# Editing a minibinder against a DUF1844 protein

The starting design is a 90-residue helical minibinder that lays its first helix against a largely helical surface of a DUF1844 domain-containing protein from a Candidatus Bathyarchaeota archaeon.

Target sequence: MSDPSGQPVELLQLDIEEILQFFISVTSTKSVLYLGANLTADQEPNKDLEKARISIDTTRMLVETLKPLISKEEAKQLNEVVSNLQLAYVKEAD

Starting binder sequence: MDSKILAIISLVRFKYLVAKFRIKKSPVLSPSEKRGFIKRLRDIFTEALDSVENSDPDEAEEIFEEFEEKLKEVEKEEAKRERRERRRRR

Backbone model:
């Protein structure tokens, strides 16, 4: 366990739905980066379809777990994120 | 959906959540102040998402830059408020 710089202690202070929302944002961002996107013109793509598949599948599972705890409108938005990642994966895997 | 737009949507959500978590866990802000800052963050977030979803990749980059500037302004105001509270408690 880390001191104040340790993330586990701060994460334990969050409610579970907040933790899930944070993890979904991280894994979905990693998914896009592993699909070969970059956010700056100087950045080299870090395309890795095996890791993209893992992070997309993880994002989907996290969203499924979170859905009963959030509004239908938020659930719809997160389902769209997963669908768009899956479609992007298929496009890149061709 | 274009991969650049997907990336920007994901990053907007991530940065919004980081900012929100920091405010929720502030040891010095009152609950009323936290609600006010979080409402501002949510408004900035939803506006940026709506704009990005209706844009092309070049527009999305501009929208993301504006989003980051608005986030920085909220962070500056939050930091000023926290400094005042620490002084009053001393």
């Amino acid at each position: 366990m880390s001191d104040p710089s340790g993330q586990p202690v701060e994460l334990l202070q969050l409610d579970i739905e907040e933790i899930l929302q944070f993890f979904i944002s991280v894994t979905s961002t990693k998914s896009v980066l592993y699909l070969g996107a970059n956010l700056t013109a100087d950045q080299e793509p870090n395309k890795d379809l095996e890791k993209a598949r893992i992070s997309i599948d993880t994002t989907r599972m996290l969203v499924e777990t979170l859905k009963p705890l959030i509004s239908k409108e938020e659930a719809k938005q997160l389902n769209e994120v997963v669908s768009n990642l899956q479609l992007a994966y298929v496009k890149e895997a061709d | 959906m274009d991969s650049k737009i997907l990336a920007i949507i994901s990053l907007v959500r991530f940065k919004y959540l980081v900012a929100k978590f920091r405010i929720k866990k502030s040891p010095v802000l009152s609950p009323s102040e936290k609600r006010g800052f979080i409402k501002r963050l949510r408004d900035i977030f939803t506006e940026a998402l709506d704009s990005v979803e209706n844009s092309d990749p070049d527009e999305a980059e501009e929208i993301f830059e504006e989003f980051e500037e608005k986030l920085k302004e909220v962070e500056k105001e939050e930091a000023k408020r926290e400094r005042r509270e620490r002084r009053r408690r001393r």

All structures and binding outcomes here are computed from modelled interfaces, not measured.

Near the start of helix 1, binder L6, A7, S10 and L11 meet target N84, V32, T29 and L39, respectively. In the middle, binder R13, F14 and L17 cover target Q21, F22, S25 and V26. Further along, binder F21, K24 and K25 sit against target Q13, L14 and E18. Each trial edits the baseline, meaning the best binder so far.

## Trial 1

Problem: How does the design respond to A7P+L17R, a proline and an arginine in helix 1?

Solution: Predicted affinity falls steeply, and both edits are discarded. Binder A7 originally touches target V32, and binder L17 target Q21, but the variant cannot be reliably placed on the target. Proline may disrupt the helix, and arginine may suit its site poorly; their effects cannot be separated.

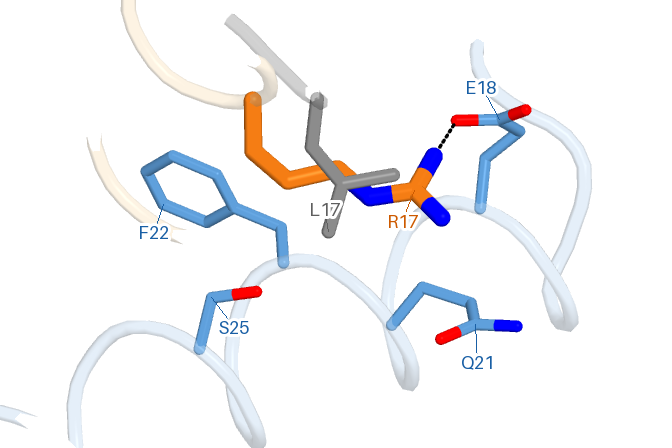
L17R beside target E18, Q21, F22 and S25, with the old side chain gray, the new one orange and target residues blue. Throughout, dashed lines are the polar contacts of just the one model drawn; the text counts only contacts that most of the models share.

## Trial 2

Problem: What follows from L17W+V52A, which enlarges a helix 1 side chain and trims one in helix 2?

Solution: Predicted affinity holds about level, so the baseline stays. Tryptophan meets target Q21 as leucine does, and binder position 52 has no lasting contact either way. Binder L11 and R13 lose touch with target L39 and S25.

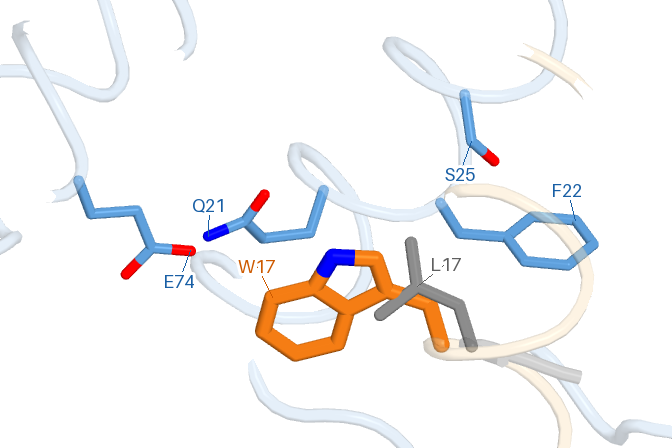
L17W with target Q21, F22, S25 and E74.

## Trial 3

Problem: M1H+K25V changes the opening loop and removes a charge from helix 1. What happens?

Solution: The variant matches the baseline in silico and is set aside. Histidine sits more fully against target N84 than methionine does. Valine loses the lysine's hydrogen bond to the target Q13 backbone but still touches Q13 and L14, suggesting that this bond is dispensable.

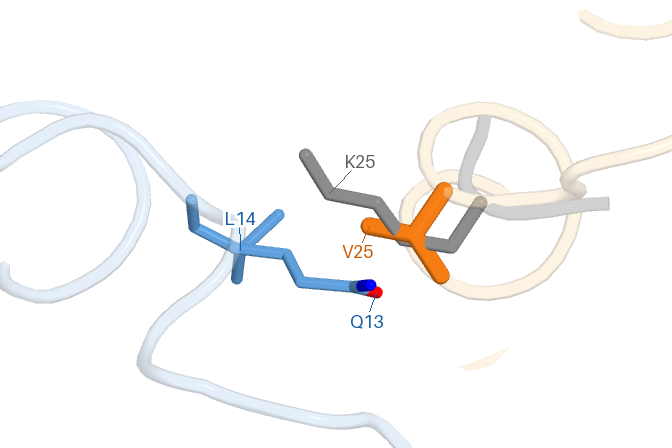
K25V with target Q13 and L14.

## Trial 4

Problem: What does F14Y do by adding a hydroxyl to a ring in helix 1?

Solution: By the model, binding is about as likely as before, and F14 stays. Either ring lies against target F22, S25 and V26, so the hydroxyl appears tolerated without adding much.

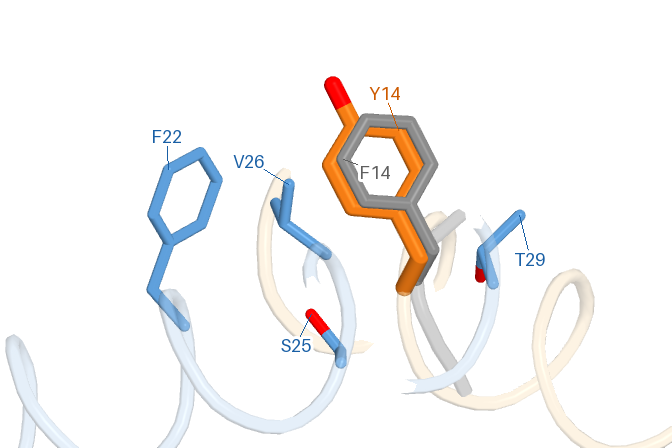
F14Y with target F22, S25, V26 and T29.

## Trial 5

Problem: K25L+E53K puts leucine in helix 1 and reverses a charge in helix 2. How does it fare?

Solution: It outperforms in silico and becomes the baseline. Leucine gives up the backbone hydrogen bond but keeps target Q13 and L14 and reaches E10. Binder K53 forms a salt bridge with target E80, which the old glutamate would tend to repel, and binder L6 gains target L85. Either edit, or both, could account for the improvement.

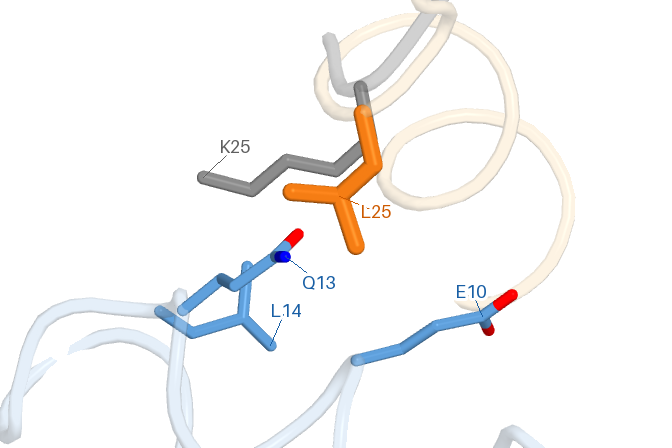
K25L with target E10, Q13 and L14.

## Trial 6

Problem: What comes of A7E+K53L, adding a charge to helix 1 and removing one from helix 2?

Solution: Predicted affinity falls, and neither edit is kept. Binder position 7 trades target V32 for A37, while L53 cannot form the salt bridge to target E80. Both the lost bridge and a carboxylate in nonpolar surroundings are plausible costs.

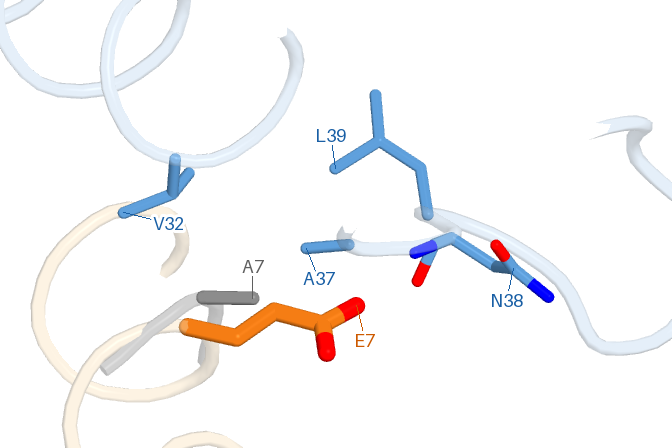
A7E with target V32, A37, N38 and L39.

## Trial 7

Problem: How do the neighbouring helix 1 edits K20R+F21L compare with the baseline?

Solution: The pair underperforms in silico and is dropped. Binder K20 only grazes target Q21, whereas arginine forms a salt bridge with target E18. Leucine keeps target L14 and F22 but loses the phenylalanine's contact with E18. An added salt bridge does not guarantee a better prediction.

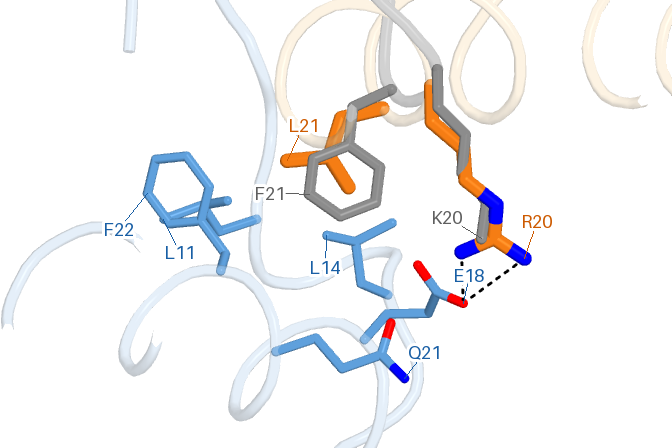
K20R+F21L with target L11, L14, E18, Q21 and F22.

## Trial 8

Problem: What does F21L do alone?

Solution: The design is less likely to bind, by the model, so F21 remains. Again, contact with target E18 disappears while L14 and F22 are retained. This isolates a cost of leucine, probably because it cannot span the patch as the broad aromatic ring does.

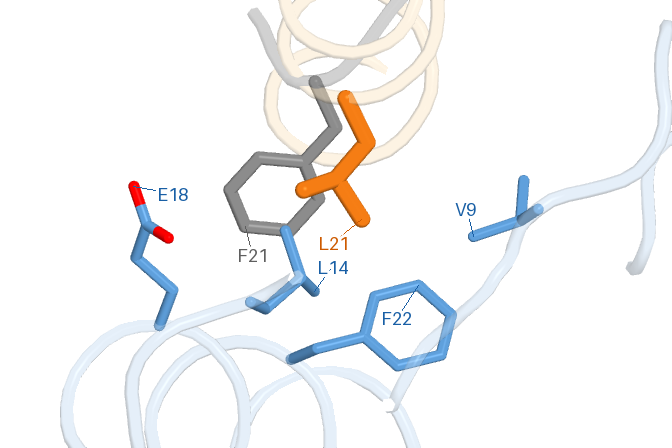
F21L with target V9, L14, E18 and F22.

## Trial 9

Problem: S10V replaces a small polar side chain in helix 1 with a branched nonpolar one. What is the effect?

Solution: Predicted affinity rises sharply, and S10V joins the baseline. Serine touches only target T29, while valine also reaches S28 and V32. Its methyl groups likely fill space along the target helix, and it has no hydroxyl that must shed water on burial.

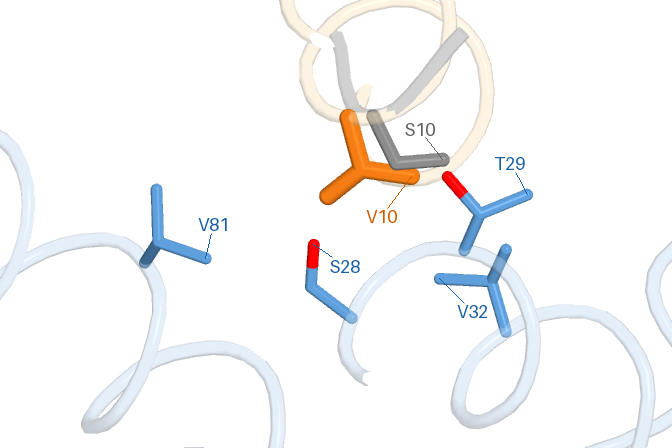
S10V with target S28, T29, V32 and V81.

## Trial 10

Problem: What happens when F64V removes a ring from helix 3?

Solution: The variant underperforms in silico, and F64 is retained. Phenylalanine merely brushes target T40, and valine makes no persistent contact, so the interface explains little. The ring may instead support the binder's own fold.

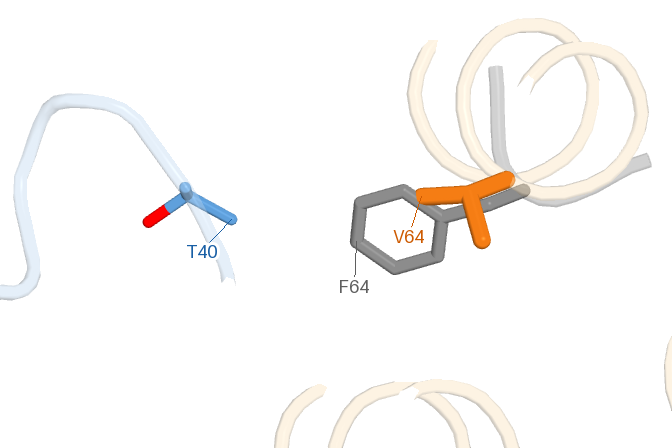
F64V with target T40.

## Trial 11

Problem: How does L17K+E61P fare, with lysine in helix 1 and proline in helix 3?

Solution: It is far less likely to bind, by the model, and is discarded. Lysine gains a hydrogen bond to target Q21 and a salt bridge to E74, but binder positions 17 and 14 both lose target F22. Position 61 stays off the target, although proline could distort helix 3. Lost nonpolar packing, a disturbed fold or both may be responsible.

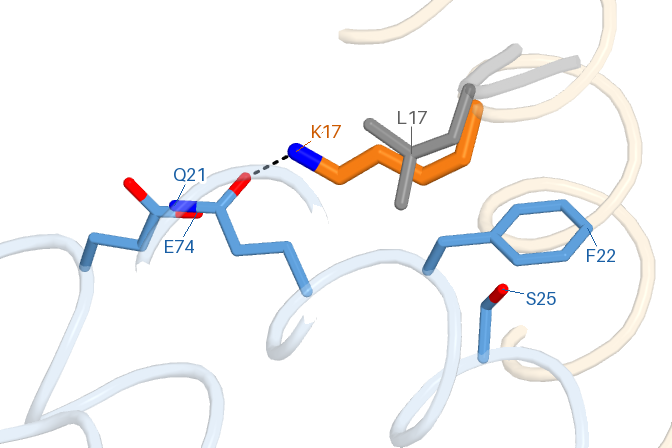
L17K with target Q21, F22, S25 and E74.

## Trial 12

Problem: A7F+F14Y adds a ring and a hydroxyl to helix 1. Where does that leave the design?

Solution: Predicted affinity is essentially unchanged, and the baseline stands. Binder F7 keeps alanine's partners, target V32 and L39, and adds L33, A37 and N38. Binder Y14 preserves the old ring's contacts, while R13 and F64 gain target S25 and L39. The contacts do not explain why the wider footprint brings no benefit.

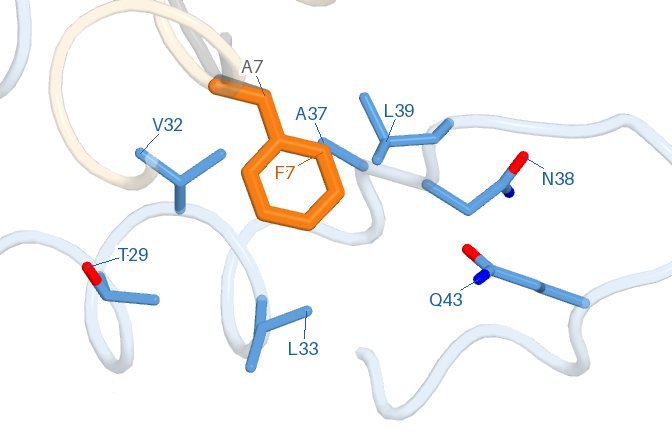
A7F with target T29, V32, L33, A37, N38 and L39.

## Trial 13

Problem: What does L17W do by itself in the current helix 1?

Solution: It roughly ties in silico and is not adopted. Tryptophan extends beyond leucine's partners, target Q21 and F22, to E18 and S25, and binder R13 gains a hydrogen bond to target Q21. However, binder F14 and V18 lose target F22, and R13 loses target L78. The large ring may gain ground at its neighbours' expense.

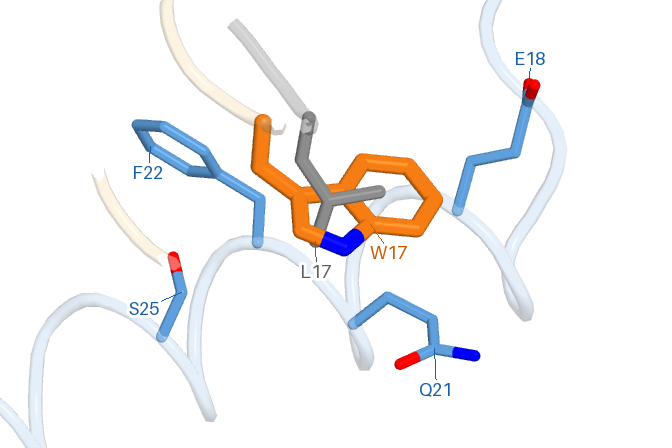
L17W with target E18, Q21, F22 and S25.

## Trial 14

Problem: L6F+L25M replaces leucines toward opposite ends of helix 1. What is the result?

Solution: Predicted affinity falls a long way, so both leucines stay. Binder F6 keeps target V32, N84 and L85, whereas M25 keeps target E10 but trades Q13 and L14 for L11. Binder M1, R13 and L17 lose target N84, L78 and Q21, respectively. These scattered losses suggest a shifted helix, which either edit might cause.

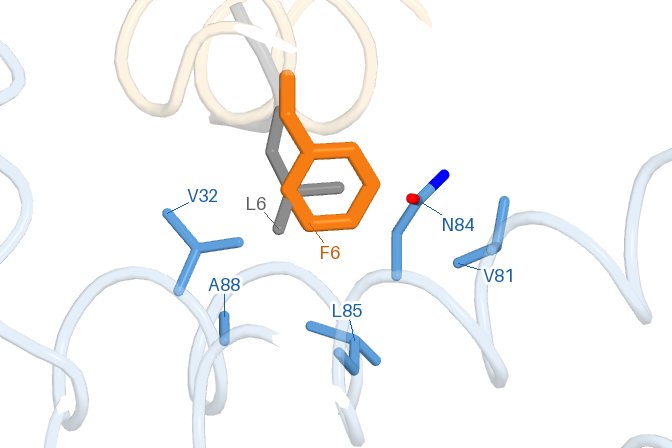
L6F with target V32, V81, N84, L85 and A88.

## Trial 15

Problem: How does F14W+V18I fare, enlarging side chains one turn apart in helix 1?

Solution: The model makes this variant less likely to bind, and it is dropped. Tryptophan retains target S25 but loses F22 and V26, and isoleucine only skims target F22, where valine rests against it. The added bulk seems to fit poorly, though neither edit is tested alone.

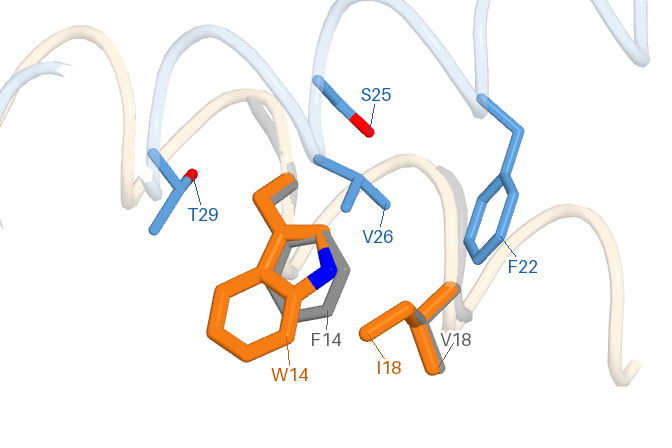
F14W+V18I with target F22, S25, V26 and T29.

## Trial 16

Problem: What follows when A7V+L11V puts valines on successive turns of helix 1?

Solution: Predicted affinity hardly moves, leaving the baseline in place. Binder position 7 keeps target V32 but loses L39, which the shortened position 11 now scarcely reaches. Close packing against target L39 therefore appears optional.

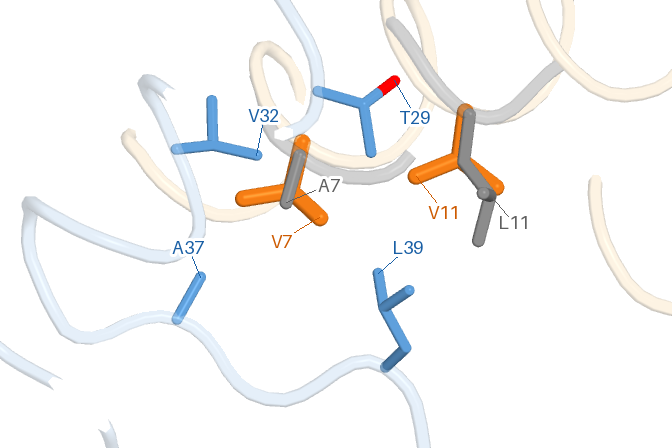
A7V+L11V with target T29, V32, A37 and L39.

## Trial 17

Problem: What follows when L11Y+F14Y puts tyrosines on successive turns of helix 1?

Solution: The pair outperforms in silico and is carried forward. Binder Y11 still meets target L39, and Y14 still covers target F22, S25 and V26. Nearby, the backbone of binder V10 gains a hydrogen bond to target T29, and binder R13 gains target S25, suggesting a subtle reseating. F14Y makes little difference in earlier designs, but L11Y is never tested alone, so the credit belongs to the pair.

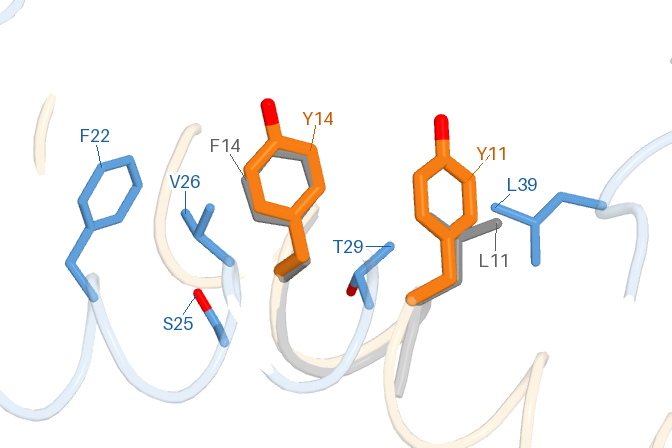
L11Y+F14Y with target F22, S25, V26, T29 and L39.

## The final design

The best design carries S10V+L11Y+F14Y+K25L+E53K. It far outperforms the start in silico, and its interface is confidently predicted.

Final binder sequence: MDSKILAIIVYVRYKYLVAKFRIKLSPVLSPSEKRGFIKRLRDIFTEALDSVKNSDPDEAEEIFEEFEEKLKEVEKEEAKRERRERRRRR

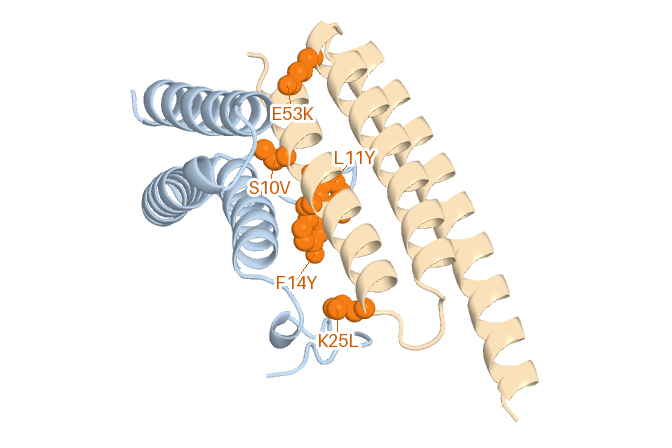
The whole final complex, with the target pale blue, the binder pale orange and side chains that differ from the start as orange spheres.

## What this target wants from a binder

The predictions favor a largely nonpolar face on helix 1. The clearest preferences are valine at binder position 10, against target S28, T29 and V32, and phenylalanine over leucine at binder position 21, across target L14, E18 and F22. Between them, phenylalanine or tyrosine at position 14 joins binder L17 and V18 around target F22. Position 17 also tolerates tryptophan, and position 7 accepts nonpolar side chains of several sizes.

With less certainty, because the edits come in pairs, the predictions favor leucines at binder positions 6 and 25, tyrosines together at 11 and 14, and lysine at 53 facing target E80. Binder K24 supplies another salt bridge, to target E18, though its value is untested.

The predictions disfavor shrinking binder F21 or F64. Designs with helical prolines, charges at positions 7 or 17, or extra bulk at both 14 and 18 also underperform. Overall, the model favors a close fit that preserves neighbouring contacts over simply touching more of the target.